# Nanobody variants against a BrnT family toxin

The nanobody covered a largely hydrophobic surface of its target, a bacterial BrnT family toxin. Strands rich in isoleucine, leucine and other nonpolar residues made up much of the site, together with the N-terminus, a tryptophan-bearing loop and a helix near the C-terminus.

Target sequence: MKIEFDSNKSEKNSQERGLPFDNVKAFDWQTAVIIPDVRFDYPEPRLTATGFIDERLYVICFTLIAQGISVISFRKANKREVKKYEQQKSFSR

Starting binder: QVQLVESGGGLVQPGGSLRLSCAASGRLSDIYSLNWVRQPPGKGLEWVSGIIIRYDFAVYADSVEGRFTIIRDNDKKMVYLQMTSLKTEDTAVYYCAKDKDDGGFGFGLELSEGQGTQVTVSS

This is the structural model for those sequences.
């Protein structure tokens, strides 16, 4: 998929968190939990994905673009988010 | 609640194409995400692809990206999995699934009540 982002936001996130937005290219969508971000009445829909890069969980806030996403924020998942993610991991009939 | 039933499996040769169907009992807009999962012979379930219906946002497992496409038809209440360049490792029973709680791709999914649809890729 196409991944777009503001280069200034990515550089700031790299300086402050060690997480350039290019690292989102390694995100595992296969096991991601994706929910709408309803914290505010945004002018366009925002989504939050919790998923793995390698062996650690991350949280991506993004909007949709043609054939991909535009990344708004990117951070490690906190301990509460990790526990919630682990509780949701199942298939059922 | 919306129920799902998959169909359209069959026997194809490597490099062939096949289109699976997932029929919904109600409006697709009442589903947050619709997903395809598969069970290869003697293995557990693995996620293949999914679409968030409201946003027309589709994602694919690395093993199928570029070969499989989700197609939806809201009027017919159908979602399809168009499979191309099929490989023997794509042999599996395929199920469609919806999210349990309006929040999941890939897991936290509720499988269809159907038996699945068998895809066999063999020369």
């Amino acid at each position: 998929m196409k991944i777009e982002f503001d280069s200034n936001k990515s550089e700031k996130n790299s300086q402050e968190r060690g997480l350039p937005f290019d690292n989102v290219k390694a995100f595992d969508w296969q096991t991601a939990v994706i929910i709408p971000d309803v914290r505010f009445d945004y002018p366009e829909p925002r989504l939050t994905a919790t998923g793995f890069i390698d062996e650690r969980l991350y949280v991506i806030c993004f909007t949709l673009i043609a054939q991909g996403i535009s990344v708004i924020s990117f951070r490690k998942a906190n301990k509460r988010e990790v526990k919630k993610y682990e509780q949701q991991k199942s298939f059922s009939r | 609640q919306v129920q799902l039933v998959e169909s359209g499996g069959g026997l194809v040769q490597p490099g062939g194409s096949l289109r699976l169907s997932c029929a919904a009992s109600g409006r697709l807009s009442d589903i947050y995400s619709l997903n395809w999962v598969r069970q290869p012979p003697g293995k557990g379930l693995e996620w293949v692809s999914g679409i968030i219906i409201r946003y027309d946002f589709a994602v694919y497992a690395d093993s199928v990206e570029g070969r499989f496409t989700i197609i939806r038809d809201n009027d017919k209440k159908m979602v399809y999995l168009q499979m191309t360049s099929l490989k023997t490792e794509d042999t599996a029973v395929y199920y469609c699934a919806k999210d349990k709680d309006d929040g999941g791709f890939g897991f936290g999914l509720e499988l269809s009540e159907g038996q699945g649809t068998q895809v066999t890729v063999s020369s």

Residues are numbered sequentially along each chain, not by an antibody scheme. All structures and outcomes came from computed predictions, and none was measured.

In the starting complex, binder Phe57 lay among target Met1, Trp29, Ile34, Phe62, Leu64 and Ile69, and binder Val59 also met Met1 and Trp29. Binder Tyr55 rested against target Leu47. Binder Ile52 and Phe105 touched target Ile34, whose backbone formed a hydrogen bond with binder Tyr32, while binder Lys100 and Phe107 reached the helix.

Each design made one replacement in the template, meaning the best sequence up to that point.

## 1. I52G

Carrying I52G, the binder was predicted to bind far worse than the template. Ile52 had rested against target Ile34, and with glycine there the binder could not be placed reliably. Removing the side chain probably left a hydrophobic gap and may also have loosened the binder's backbone.

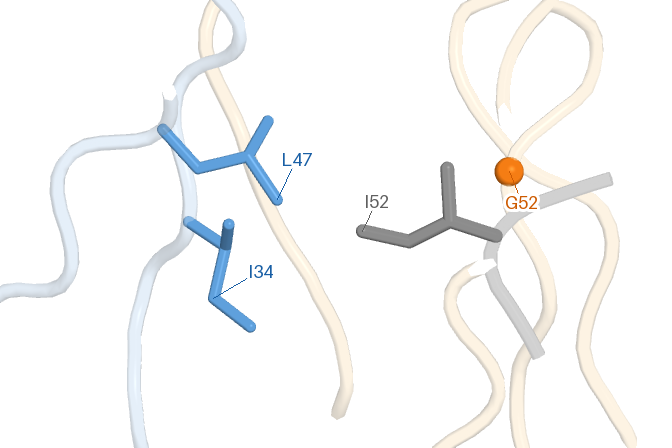
The I52G replacement, with the old residue in gray, the new one in orange, and target Ile34 and Leu47 in blue. Only one of the repeated predictions is pictured each time, with dashes for its possible hydrogen bonds; the text follows the consensus of the predictions, so the two can differ.

## 2. F57V

The sequence containing F57V bound the target far more loosely in the prediction. The ring of Phe57 had spanned a hydrophobic patch that included target Trp29, Phe62 and Ile69, whereas the variant found no convincing position. Valine is also nonpolar, but was probably too short to cover this patch.

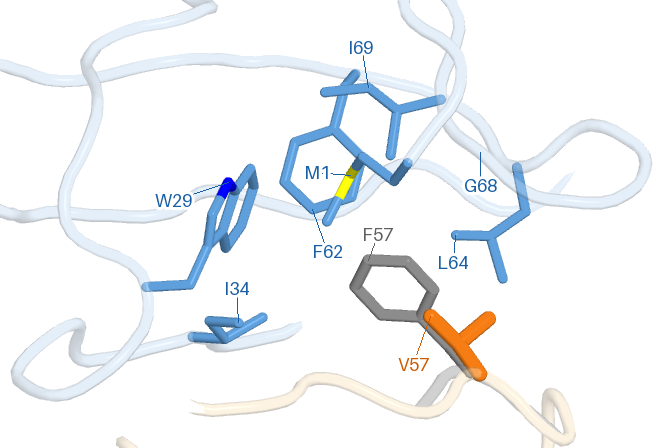
F57V laid onto the template's pose, with target Trp29, Phe62, Leu64 and Ile69.

## 3. F57Y

Engineered into the template, F57Y greatly loosened predicted binding. Tyrosine kept the ring that had met the target's hydrophobic patch, yet no dependable complex emerged. Its added hydroxyl may have lacked room, or been buried without a hydrogen-bond partner to make up for lost water.

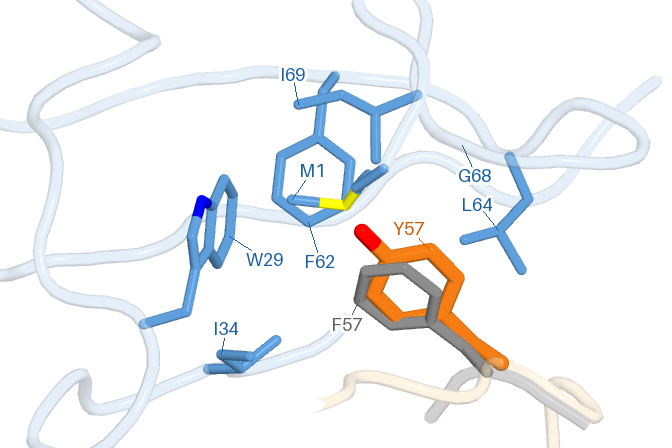
F57Y beside target Met1, Trp29, Phe62, Gly68 and Ile69.

## 4. F57G

F57G made computed binding much weaker. Glycine offered nothing in place of the ring's contacts with target Trp29, Phe62 and their neighbours, and the binder's placement became uncertain. The likely cost was the loss of buried nonpolar surface.

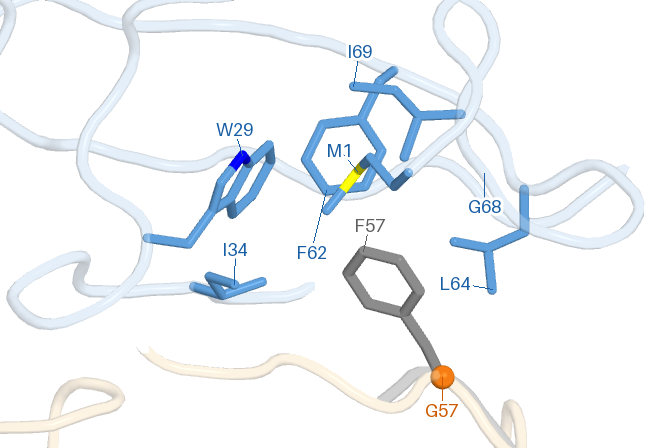
F57G laid onto the template's pose, with target Trp29, Ile34, Phe62 and Leu64.

## 5. I52L

Set against the template, the I52L variant was predicted to bind tighter. Leucine touched target Ile34 just as isoleucine had, so that contact alone did not explain the gain. The two are equal in size, but leucine branches farther from the backbone and may have fitted more comfortably. I52L was carried forward into the new template.

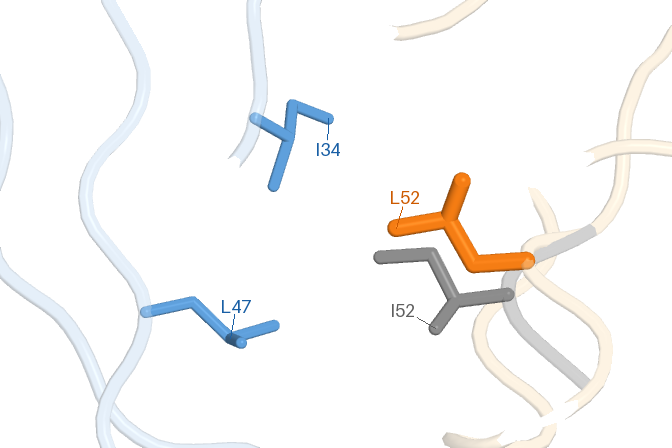
I52L beside target Ile34 and Leu47.

## 6. Y55D

With Y55D, predicted affinity fell far below that of the template. In the Leu52 template, binder Tyr55 lay across target Pro45, Leu47 and Leu64, but the aspartate variant had no trustworthy binding position. A short, charged side chain was presumably a poor cover for these nonpolar residues.

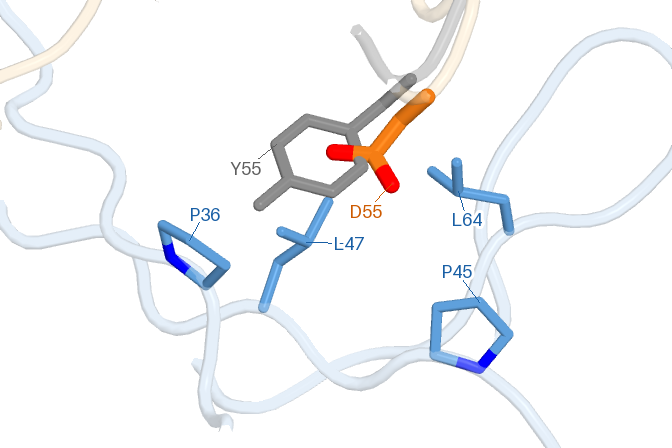
Y55D beside target Pro36, Pro45, Leu47 and Leu64.

## 7. F57M

Carrying F57M, the binder was expected to bind far worse than the template. Phe57 now sat against target Met1, Trp29, Phe62, Leu64 and Ile69, and exchanging it for methionine left the complex poorly defined. Methionine is hydrophobic and fairly large, which suggested that a flexible chain could not stand in for a flat, rigid ring.

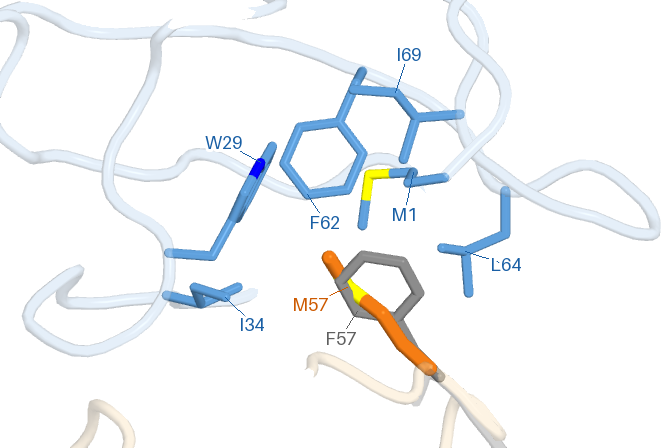
F57M among target Met1, Trp29, Phe62, Leu64 and Ile69.

## 8. F57Y

The sequence containing F57Y, this time alongside Leu52, was modelled as binding far more loosely than the template. Phenylalanine's seat in the hydrophobic patch again gave way to an uncertain placement. The change at binder position 52 had apparently done nothing to accommodate the hydroxyl.

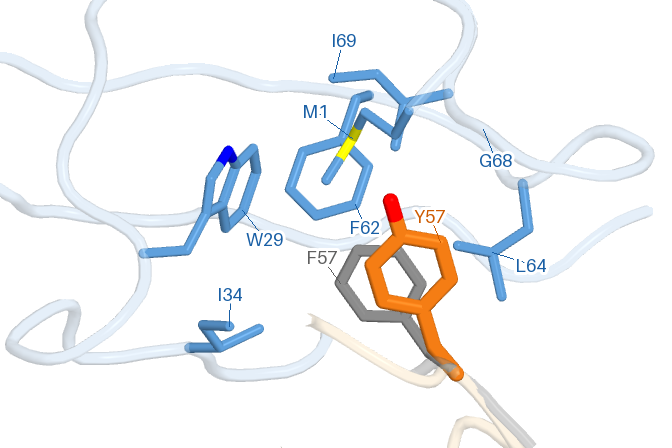
F57Y laid onto the template's pose, with target Trp29, Phe62, Gly68 and Ile69.

## 9. F57L

Introduced into the template, F57L sharply loosened computed binding. The variant gave no reliable arrangement to compare with the ring's contacts around target Trp29 and Phe62. Leucine branches at the same carbon as phenylalanine, but it is smaller and not planar, so it probably filled the space incompletely.

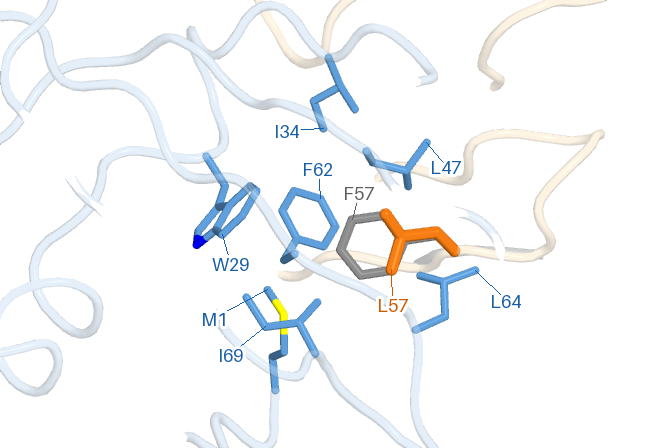
F57L among target Trp29, Ile34, Leu47, Phe62 and Leu64.

## 10. G103D

G103D made predicted binding weaker. Binder Gly103 had formed a main-chain hydrogen bond with target Ile34, whereas aspartate only grazed target Ile35, and the binder shifted. Binder Val37 and Leu45 gained contact with target Phe91, and binder Trp47 with target Trp29.

In exchange, binder Phe57 lost Trp29, and target Gln30 lost both its contact with binder Phe105 and its backbone hydrogen bond to binder Gly106. A charge beside this nonpolar strand may have been unfavorable enough to displace the binder's loop.

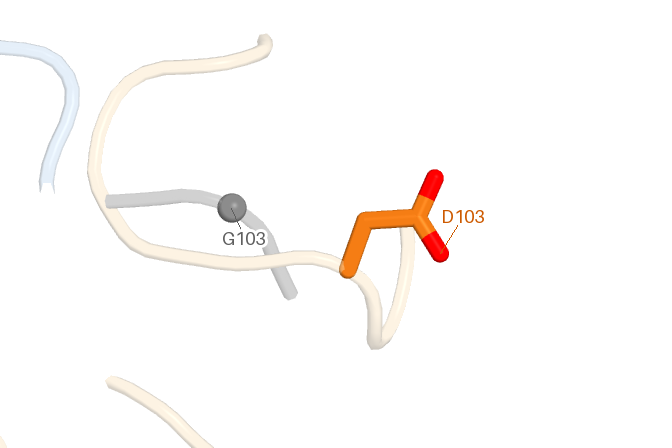
G103D, with the old binder laid onto the new pose and no target residue near enough to be drawn.

## 11. F57I

Compared with the template, the F57I variant was predicted to bind much more weakly. The contacts of Phe57 with the hydrophobic patch were replaced by no well-defined interface. Isoleucine carries its bulk close to the backbone and likely could not reach as far as the ring.

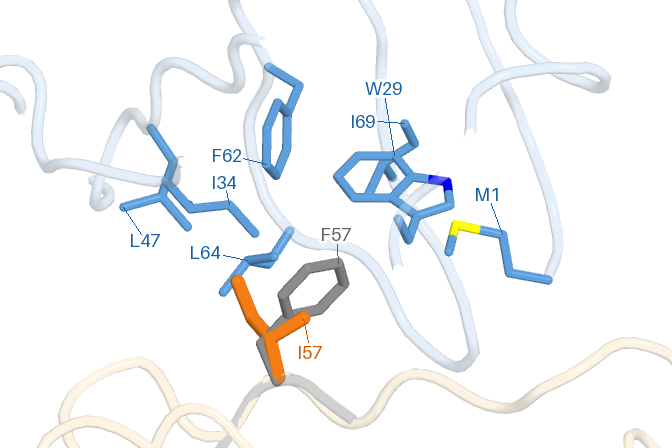
F57I laid onto the template's pose, with target Trp29, Ile34, Phe62 and Ile69.

## 12. Y55I

For Y55I, computed affinity was greatly diminished. Tyrosine had covered target Pro45, Leu47 and Leu64, and with isoleucine the binder's position was left in doubt. Since a nonpolar replacement fared badly as well as a charged one, the length or flat face of the ring probably mattered.

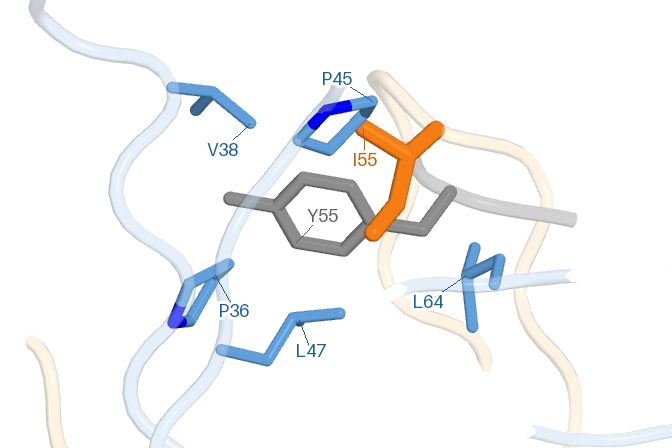
Y55I beside target Pro36, Val38, Pro45, Leu47 and Leu64.

## 13. G103F

Carrying G103F, the binder was predicted to bind better than the template. Phenylalanine kept glycine's main-chain hydrogen bond to target Ile34 and added a contact with Gln88 in the target helix. Unlike aspartate, the neutral ring seemed to extend the interface without disturbing the backbone pairing. G103F joined I52L in the template.

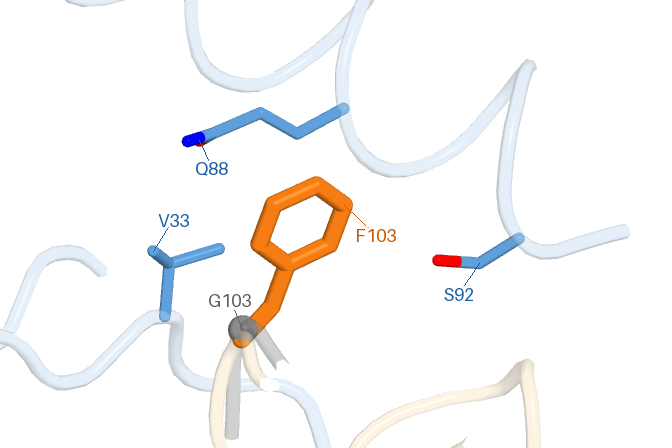
G103F beside target Val33, Gln88 and Ser92.

## 14. K100T

The sequence containing K100T was computed to bind more loosely. Binder Lys100 had only brushed target Arg93, and threonine made no lasting contact with the target. So slight a contact did not readily explain the loss, though the branched threonine may have altered the shape of the binder's loop.

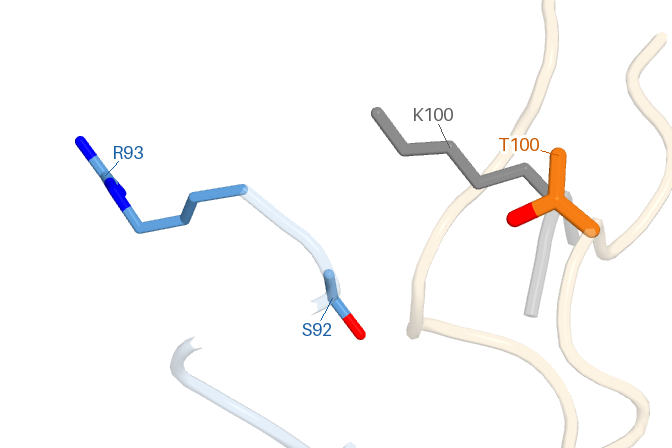
K100T near target Ser92 and Arg93.

## 15. F103Y

Built into the template, F103Y roughly preserved predicted binding. Tyrosine retained both the backbone hydrogen bond to target Ile34 and the contact with target Gln88. In contrast to position 57, this more polar setting appeared to accept a hydroxyl without rewarding it. The template kept Phe103.

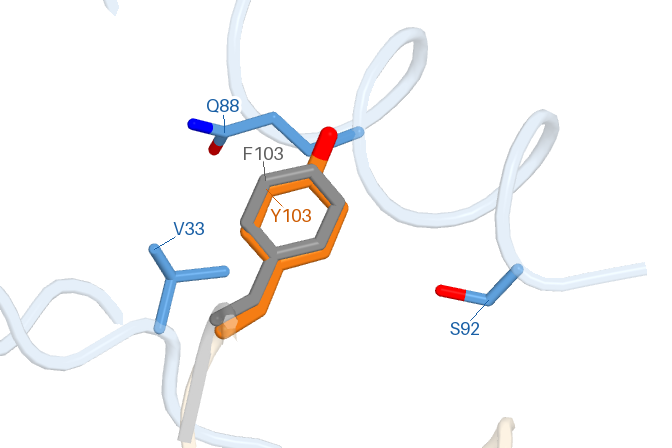
F103Y beside target Val33, Gln88 and Ser92.

## 16. Y32W

Y32W made little difference to modelled binding. Binder Tyr32 had hydrogen-bonded to the backbone of target Ile34, while tryptophan leaned against target Pro36 instead. Aromatic rings pair well with proline, and the new contact may have offset the lost bond. Tyr32 stayed in the template.

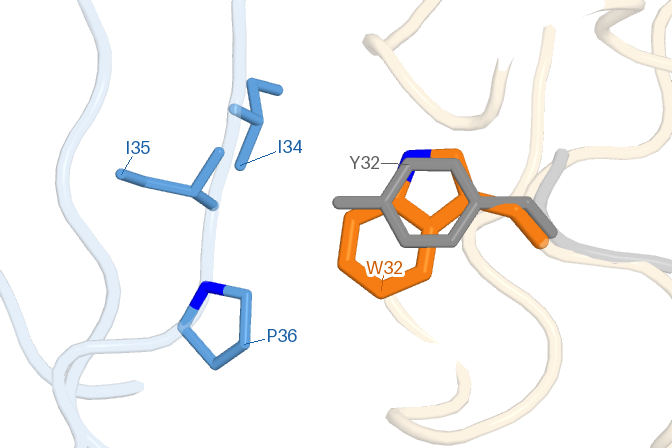
Y32W beside target Ile34, Ile35 and Pro36.

## 17. G104W

Against the template, the G104W variant was the weaker binder in the prediction. Binder Gly104 had lightly touched target Ala32. Tryptophan settled against target Val33, the binder shifted, and binder Lys100 gained a hydrogen bond to target Ser92. These added contacts did not account for the decline; the loop may have needed glycine's small size or flexibility.

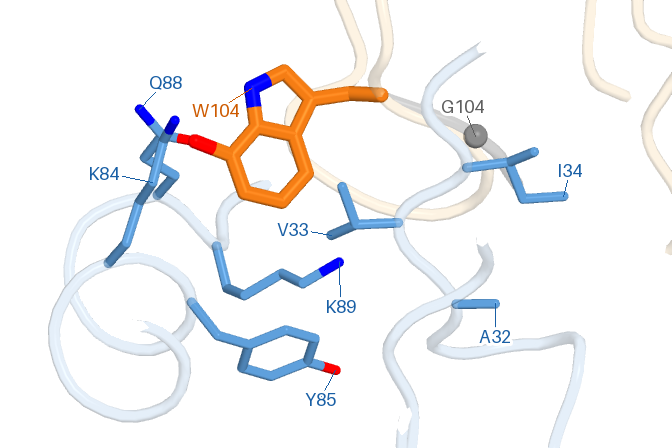
G104W among target Ala32, Val33, Tyr85, Gln88 and Lys89.

## 18. V59Y

With V59Y, expected affinity dropped far below the template's. Binder Val59 had touched target Trp29, and tyrosine reached both Trp29 and Ile34, but the binder moved. Binder Tyr32 gained contact with target Pro36, and binder Val37 and Leu45 with target Phe91.

Meanwhile binder Phe57 lost Trp29, and binder Phe103 lost both its hydrogen bond to target Ile34 and its contact with target Gln88. The larger side chain probably crowded the binder out of a better fit.

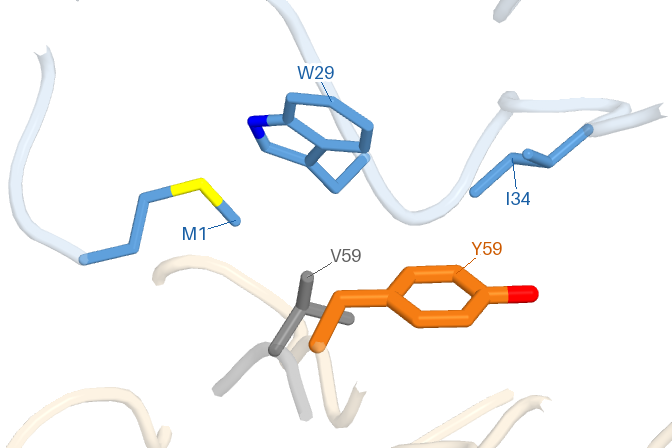
V59Y beside target Met1, Trp29 and Ile34.

## 19. F57I

Carrying F57I, now together with Leu52 and Phe103, the binder was predicted to bind far worse than the template. Phe57 had still met target Met1, Trp29, Phe62, Leu64 and Ile69, and isoleucine again yielded no credible placement. The added contact at the helix apparently could not compensate for losing this ring.

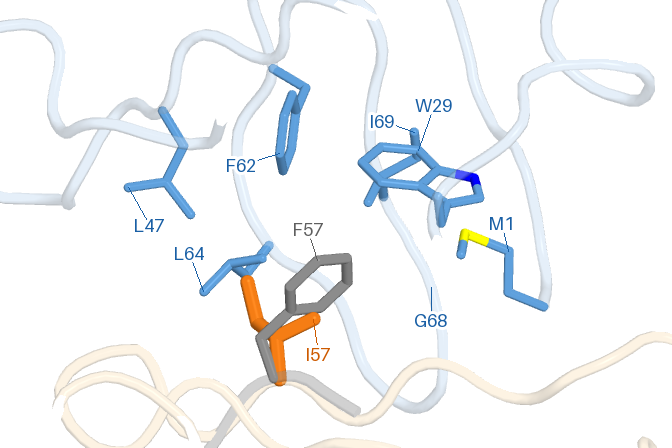
F57I laid onto the template's pose, with target Met1, Trp29, Phe62, Leu64 and Ile69.

## The best design and what the predictions favored

The best design was I52L/G103F. Its predicted binding was far better than that of the starting binder, and its interface was modelled with moderate confidence.

Final binder: QVQLVESGGGLVQPGGSLRLSCAASGRLSDIYSLNWVRQPPGKGLEWVSGILIRYDFAVYADSVEGRFTIIRDNDKKMVYLQMTSLKTEDTAVYYCAKDKDDFGFGFGLELSEGQGTQVTVSS

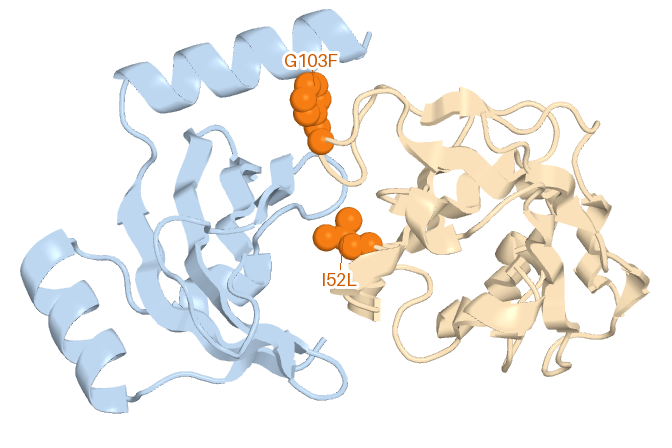
The whole final complex, with the target in pale blue, the binder in pale orange and the I52L/G103F side chains as orange spheres.

Above all, the predictions favored well-fitted aromatic rings on the target's hydrophobic surface. Binder position 57 called for phenylalanine against target Met1, Trp29, Phe62, Leu64 and Ile69, with smaller, flexible and hydroxyl-bearing alternatives all faring far worse. Position 55 favored tyrosine over aspartate or isoleucine for covering target Pro45, Leu47 and Leu64. Beside these rings, aliphatic residues did best: leucine at 52 against target Ile34, and the compact valine at 59 against target Trp29.

In the binder's long loop, the predictions favored phenylalanine or tyrosine at 103, reaching target Gln88 while the backbone stayed bonded to target Ile34. They also favored keeping binder Lys100 and Gly104. Elsewhere, binder position 32 accepted either tyrosine or tryptophan.

The changes to avoid were loss of the side chain at 52, any of the tested departures from Phe57 or Tyr55, a negative charge at 103, and a bulky ring at 59 or 104. Those that shifted the binder gained new contacts yet lowered predicted affinity, so added contact was favored where it left the existing fit intact.